# Tuning a nanobody against a bacterial zinc-finger protein

A phenylalanine juts from a helical stretch of the target, a transcription factor zinc-finger domain-containing protein from Halodesulfovibrio spirochaetisodalis. The same site includes a tryptophan and a loop rich in acidic residues. The binder is a 113-residue nanobody. All structures and outcomes here are model predictions, not experimental results.

Target: MVKYIEIEKSGQIYCSDCEQGWIKKFFLKKIKKDIFVCDECESLWFSLKGIILEQSDFFTGYLKRKGYITTEGFDDWDSILEDGDYVNFDEIKDFVEKHKIKVVVLE

Starting nanobody: QVQLQESGGGLVQAGGSLRLSCAASGNIPLPILMGWYRQAPGKEREFVAAINVQQLTFYADSVKGRFTISRDNAKNTVYLQMNSLKPEDTAVYYCASLIQGYWGQGTQVTVSS

The predicted pose of the binder on its target:
Amino acid sequence: MVKYIEIEKSGQIYCSDCEQGWIKKFFLKKIKKDIFVCDECESLWFSLKGIILEQSDFFTGYLKRKGYITTEGFDDWDSILEDGDYVNFDEIKDFVEKHKIKVVVLE
Amino acid sequence: QVQLQESGGGLVQAGGSLRLSCAASGNIPLPILMGWYRQAPGKEREFVAAINVQQLTFYADSVKGRFTISRDNAKNTVYLQMNSLKPEDTAVYYCASLIQGYWGQGTQVTVSS
């Protein structure tokens, strides 16, 4: 579990693993769930709260292990994933406040 | 935001080769999952190849064995080496950052028979 969350002034959440990327949402069609991916290190979480509470997976490694893409190509990105927006702090604000997790705004 | 610029397109005869380049803007590191897509007139855009920061590569079946994607992180550049070109490879080729969804402006590749 992380001790604090860093956010950009506009609300994007910095990745706790690399501290450089922002967390982007995708909808993974095969499991019909949102997943959350760092755009700089490919850290992957399966829930919004998991970004704080859980160890990350590796995005392209996960997709390969599950057979959603092959080592020789992924022909159907759009059939596997639906792009979402970057996660905004407002989406996790209540959880952060309830658990008294420190928030640092980077300028 | 990363700005992407493709170069290296042109006219080549069937059986020939071209190398495309995609440069990411200035001081910004190359996004970790980069790809190439292409779009021929009257057709939908299709995936060509992708590469991540750890050099794991992915290819569409139609280009396997002929095309090679590579990246030079020091130069913030992704390359697509296209060998054994066919008229069917004629398209505008786009560089993209797949996680972020940023696109370049495209470079035309024309393969004559």

Numbering is sequential along each chain, not by an antibody scheme. Each mutant is built on, and compared with, the incumbent, the best design so far. Substitutions are always in the binder.

## Thr57→Met + Leu98→Asp

Would dropping this pair from the panel mean missing a better binder?

Result: No, predicted binding declines sharply. In the incumbent, CDR2's Thr57 only grazes target Thr71, while CDR3's Leu98 rests on target Phe74 and Trp77. The mutant has no reliable pose. Burying a carboxylate against those rings is probably costly, though Met57 could contribute.

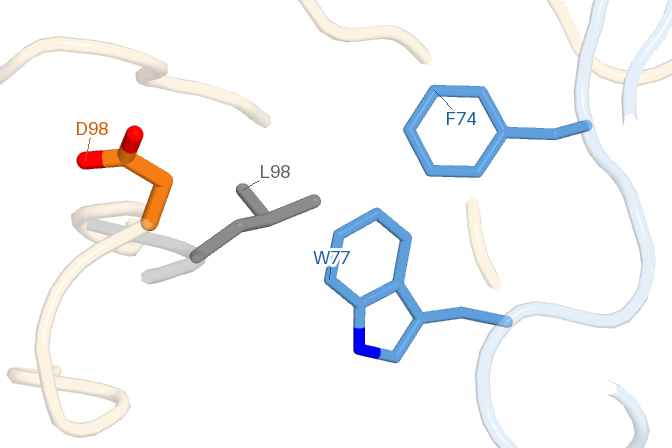
Leu98→Asp on the incumbent's pose by target Phe74 and Trp77, with the old side chain gray, the new orange and the target blue. In every panel, a dashed line is a polar contact in that particular model; the discussion ignores those that don't recur across predictions.

## Tyr59→Gln + Ile99→Trp + Gln100→His

Which direction does binding move with these substitutions?

Result: Downward, the model predicts. CDR2's Tyr59 pairs backbones with target Gly73. In CDR3, Ile99 nestles against target Phe26, Asp39 and Phe59, Gln100 hydrogen-bonds to Asp39's backbone, and both bond to target Lys24 through their own backbones. The mutant docks uncertainly, perhaps because tryptophan is too bulky.

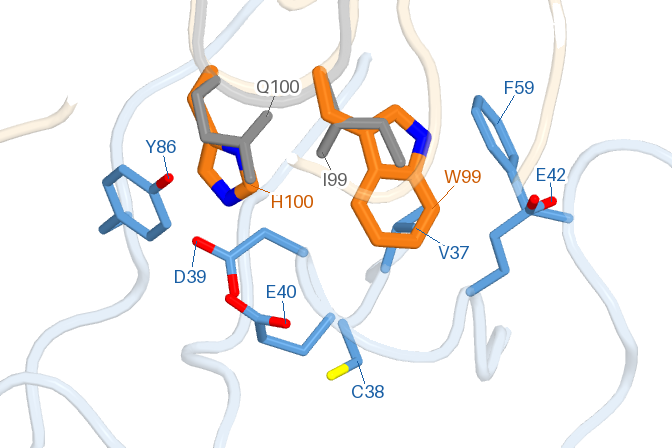
Ile99→Trp + Gln100→His on the incumbent's pose, near target Asp39, Glu40 and Phe59.

## Ile99→Tyr + Gln100→His

Does this pair make the binder stickier?

Result: No, it is predicted to be far less sticky. Even with binder Tyr59 intact, replacing the two residues that grip target Lys24 and Asp39 leaves no trustworthy pose. Either ring could be a poor fit.

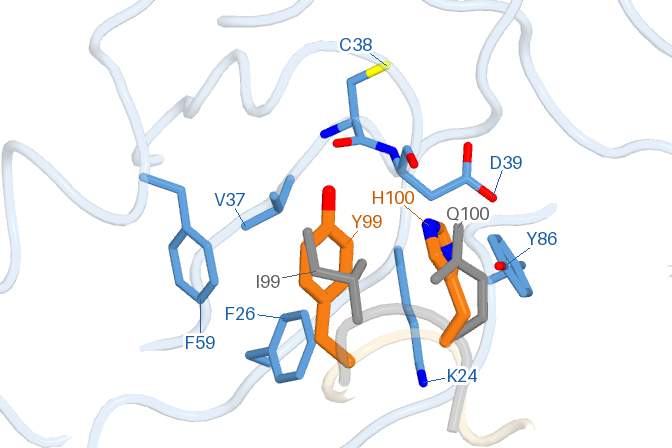
Ile99→Tyr + Gln100→His on the incumbent's pose, near target Lys24, Phe26 and Asp39.

## Phe58→Pro + Tyr59→Trp + Ile99→Arg

Is binding preserved, improved or reduced following these substitutions?

Result: Greatly reduced in the prediction, with no settled pose. CDR2's Phe58 normally covers target Ile69, Gly73 and Phe74. Proline removes that ring and may distort the neighboring backbone bond at binder position 59, while arginine brings charge to Ile99's largely nonpolar niche.

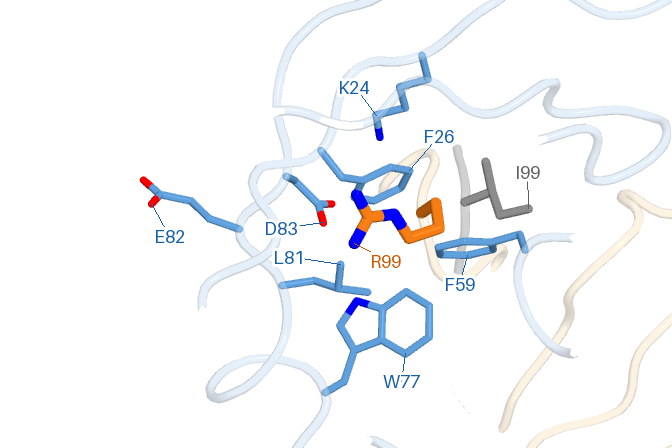
Ile99→Arg on the incumbent's pose, near target Phe26, Phe59 and Trp77.

## Ile99→Arg

Does this mutant retain less affinity than the incumbent?

Result: Yes, far less is predicted. This substitution alone is enough to leave the pose unresolved. Although target Asp39 is close, the space by target Phe26 and Phe59 apparently suits a compact hydrocarbon better than a long, charged chain.

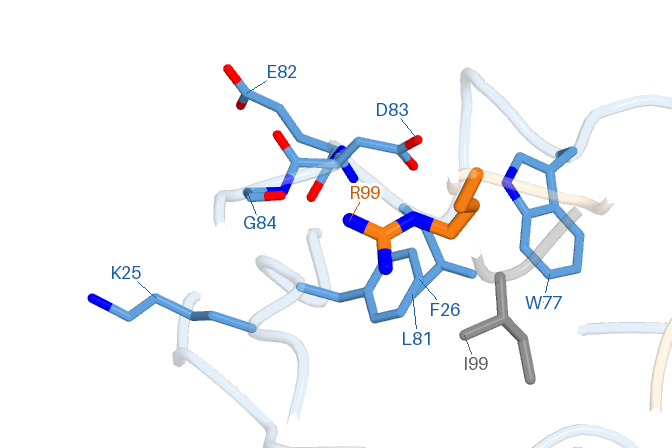
Ile99→Arg on the incumbent's pose, near target Phe26, Trp77 and Glu82.

## Ile32→Val + Phe58→Val + Ile99→Val

Would skipping these three valines mean missing a better binder?

Result: No, computed binding declines and the docking becomes uncertain. CDR1's Ile32 lies along the target's acidic loop, Asp39 to Glu42. All three side chains shrink, so lost packing on target Phe74, Phe26 or Phe59 is a plausible cause.

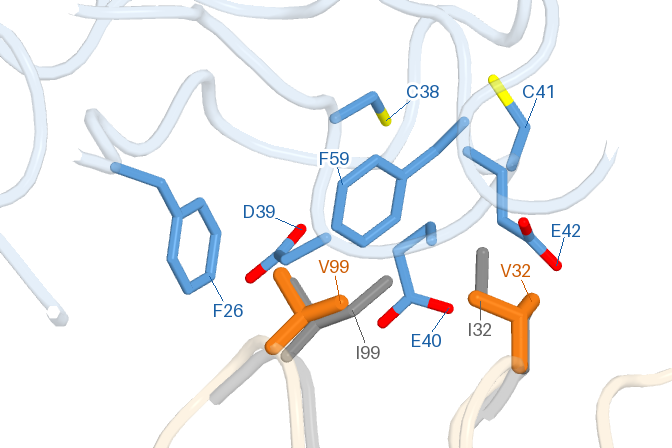
Ile99→Val + Ile32→Val beside target Phe26, Asp39, Glu40 and Phe59.

## Ile32→Asp + Ala50→Glu + Asn52→Lys

Which way does binding move with these three charges?

Result: Steeply downward in the model, with no dependable pose. In CDR2, Ala50 touches target Phe74, and Asn52 hydrogen-bonds to target Glu42 and Thr60. Asp32 would face an acidic loop, Glu50 would crowd a ring, and Lys52 may be too long for asparagine's place.

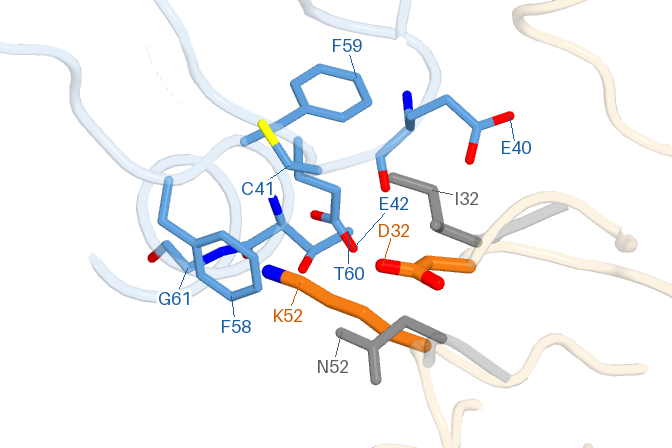
Ile32→Asp + Asn52→Lys on the incumbent's pose, near target Glu40, Glu42 and Thr60.

## Ile32→Gly + Phe58→Tyr

Does this pair make the nanobody stickier?

Result: Yes, far stickier by prediction, and it becomes the incumbent. Tyr58 keeps a ring on target Phe74 and adds a hydrogen bond to target Thr60. Gly32 merely brushes the acidic loop, perhaps letting its neighbors settle closer: binder Ile99 gains target Val37, and binder Gln100 shifts its bond from Asp39's backbone to its side chain. Binder Leu33 loses target Trp77. Neither substitution can take sole credit.

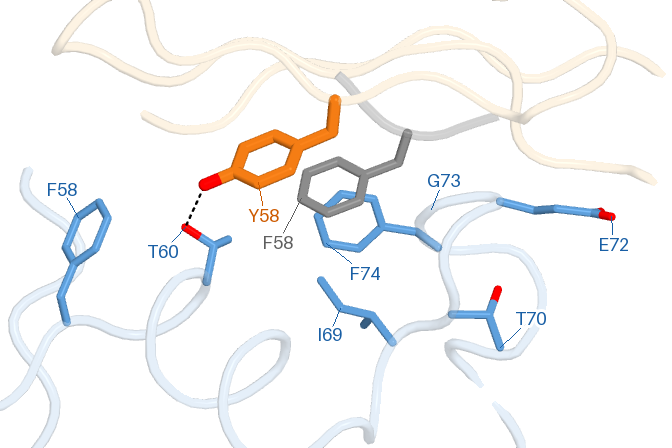
Phe58→Tyr beside target Thr60, Gly73 and Phe74.

## Leu33→Met

Is binding preserved, improved or reduced by this swap in CDR1?

Result: Greatly reduced, according to the model. Met33 touches target Thr60 and Phe74 just as Leu33 does, so the contacts do not explain the drop. Leucine's branched shape may simply fit better.

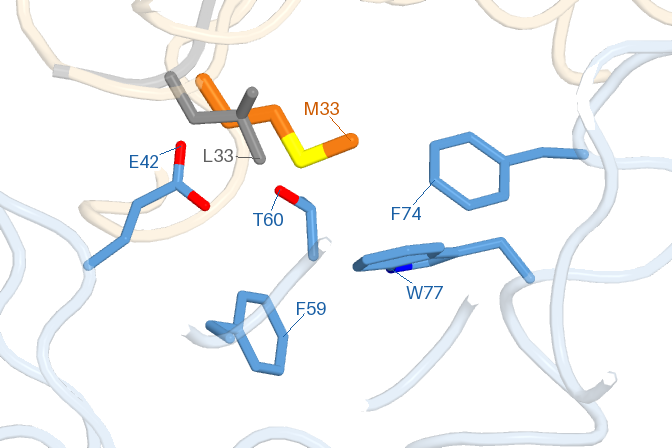
Leu33→Met beside target Thr60, Phe74 and Trp77.

## Gly32→Pro + Ile99→Phe

Does this mutant retain less affinity than the incumbent?

Result: Yes, far less is expected, and no clear pose emerges. Proline stiffens CDR1 where glycine skims target Asp39 and Glu40. Phenylalanine may overfill the niche lined by target Phe26, Val37 and Phe59, in keeping with the other rings tried at position 99.

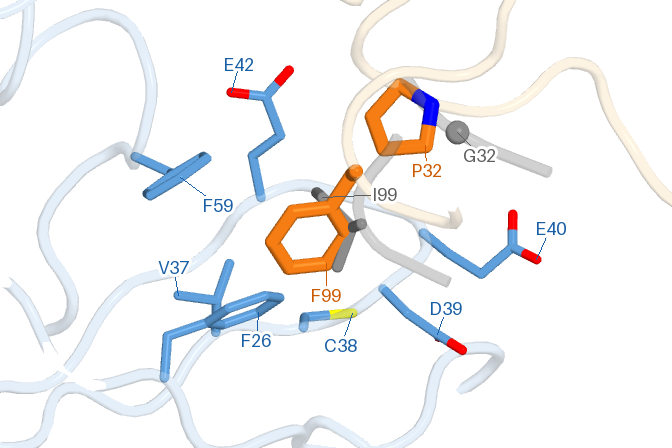
Ile99→Phe + Gly32→Pro near target Phe26, Val37, Asp39 and Phe59.

## Pro31→Phe + Leu33→Gly

Would dropping this CDR1 pair mean missing a better binder?

Result: No, modelled binding falls steeply and the placement is uncertain. Pro31 only grazes target Glu40, but Leu33 bears on target Thr60 and Phe74. Glycine removes that packing, and losing proline may also loosen the loop.

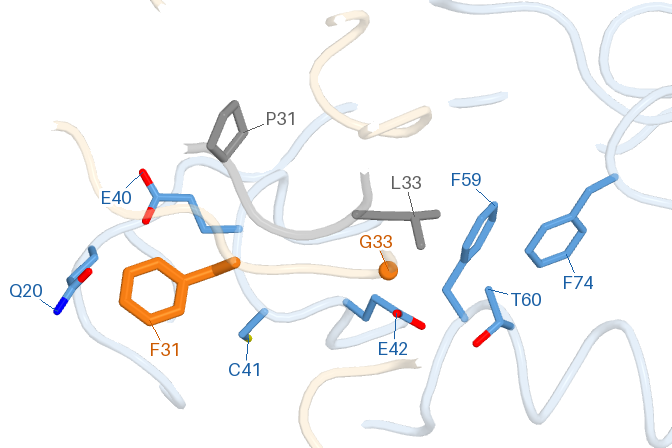
Leu33→Gly + Pro31→Phe near target Glu40, Thr60 and Phe74.

## Gly32→Asp + Asn52→Asp + Leu56→Lys

Which direction does binding move with this trio?

Result: Sharply downward in the prediction. Gly32 and Asn52 touch the target only lightly, and CDR2's Leu56 has no lasting contact. Now Asp32 sits near target Glu40, Asp52 near target Glu42 and Lys56 near target Lys64. Repulsion between like charges probably outweighs the gains, which include Asp52's hydrogen bond to target Thr60.

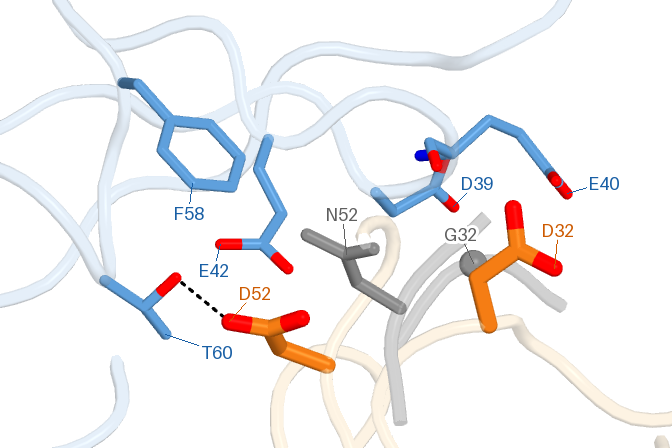
Asn52→Asp + Gly32→Asp beside target Glu40, Glu42 and Thr60.

## Gln100→Lys

Does this substitution make the binder stickier?

Result: Yes, it is predicted to be stickier and becomes the incumbent. Lysine gives up glutamine's hydrogen bond to target Asp39 but still lies against it, keeps the backbone bond to target Lys24, and forms a salt bridge with target Glu40. Binder Pro31 also settles on Glu40, and binder Val53 gains a backbone bond to target Glu42. Complementing the loop's negative charge is the likely benefit.

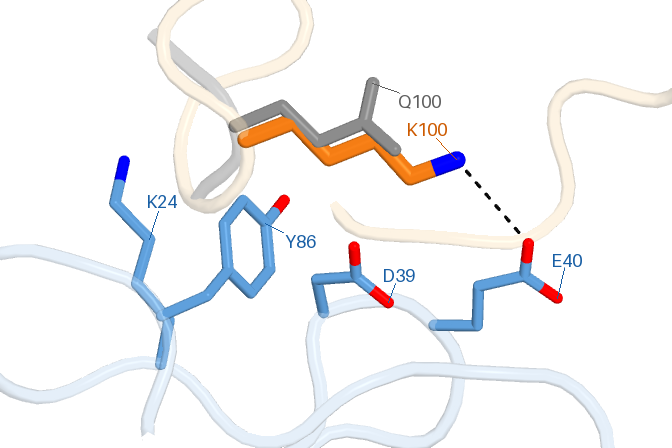
Gln100→Lys beside target Lys24, Asp39 and Glu40.

## Tyr58→Glu + Leu98→Phe

Is binding preserved, improved or reduced following this pair?

Result: Roughly preserved in the model, so the incumbent stays. Glu58 touches target Phe74 as Tyr58 does, and Phe98 reaches both Phe74 and Trp77, where the incumbent's Leu98 reaches only Trp77. Framework Tyr37 gains Phe74 while binder Leu33 loses it. Gains and losses may cancel.

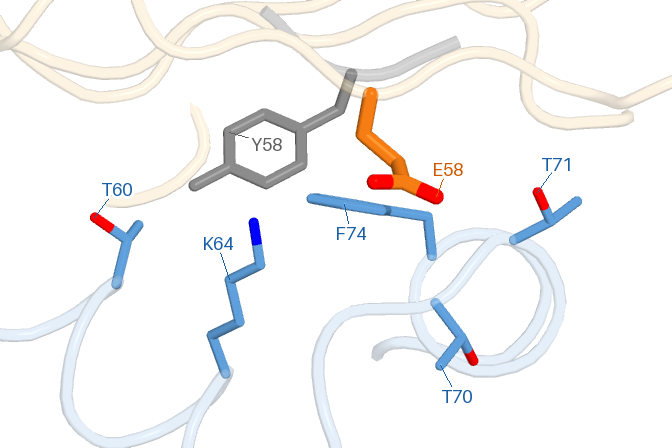
Tyr58→Glu beside target Thr60, Lys64 and Phe74.

## Pro31→Ile + Leu33→Thr + Ala50→Lys

Does this mutant retain less affinity than the incumbent?

Result: Yes, computed affinity is far lower, with no convincing pose. Pro31 rests on target Glu40, Leu33 on target Phe59, Thr60 and Phe74, and Ala50 on Phe74. A smaller, polar Thr33 and a long, charged Lys50 both seem ill suited to that aromatic surface.

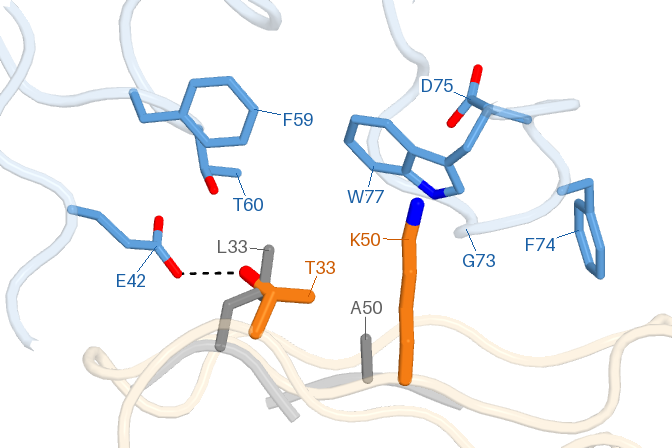
Leu33→Thr + Ala50→Lys on the incumbent's pose, near target Phe59, Thr60 and Phe74.

## Pro29→Arg + Val53→Ala + Gln54→Arg

Would dropping this trio mean missing a better binder?

Result: Yes, it is predicted to bind better and becomes the incumbent. In CDR1, Pro29 makes no lasting contact, whereas Arg29 forms a salt bridge with target Glu40. In CDR2, Ala53 loses valine's contact with target Phe58 but keeps Cys41 and the backbone bond to Glu42. Arg54 lies on target Phe58 as glutamine does. The salt bridge is an appealing explanation, but it is not tested alone.

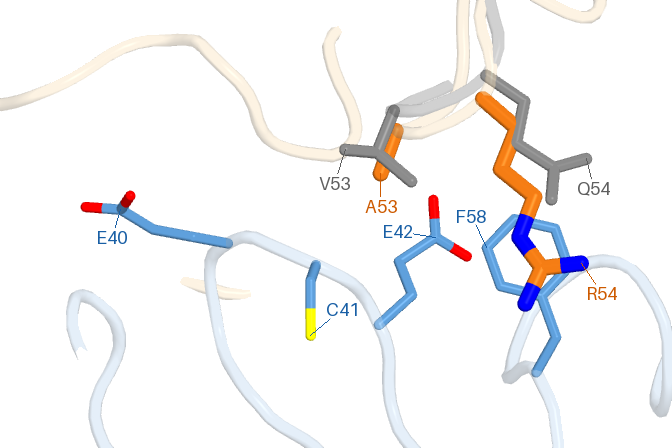
Val53→Ala + Gln54→Arg beside target Cys41, Glu42 and Phe58.

## What this target wants

The best design carries Pro29→Arg + Ile32→Gly + Val53→Ala + Gln54→Arg + Phe58→Tyr + Gln100→Lys. It is predicted to bind far better than the start, with a confidently modelled interface.

Final nanobody: QVQLQESGGGLVQAGGSLRLSCAASGNIRLPGLMGWYRQAPGKEREFVAAINARQLTYYADSVKGRFTISRDNAKNTVYLQMNSLKPEDTAVYYCASLIKGYWGQGTQVTVSS

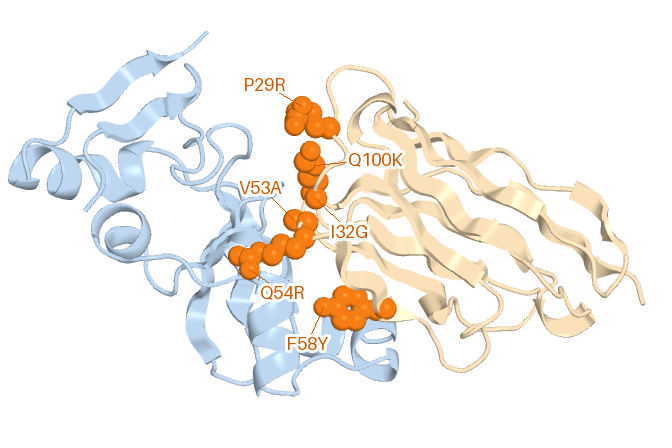
The final complex, target pale blue and binder pale orange, with side chains that differ from the start as orange spheres.

The predictions favor mostly nonpolar cover for target Phe74 and Trp77, supplied by binder Leu33, Phe47, Ala50, Tyr58 and Leu98. Position 33 appears to need leucine, since even methionine fares badly, while 58 and 98 tolerate at least one joint change. Binder Asn52 provides a neutral hydrogen bond to target Thr60.

They also favor isoleucine at binder position 99, against target Phe26, Val37 and Phe59, with the backbones of 99 and 100 bonded to target Lys24. The acidic loop appears to welcome lysine at 100 and probably arginine at 29, both reaching target Glu40, alongside small residues at 32 and 53.

The models argue against arginine at 99 and, less directly, against rings there, acids at 32 or 52, long charged chains at 50 and aspartate at 98. Those indirect warnings come from combined substitutions and remain inferences.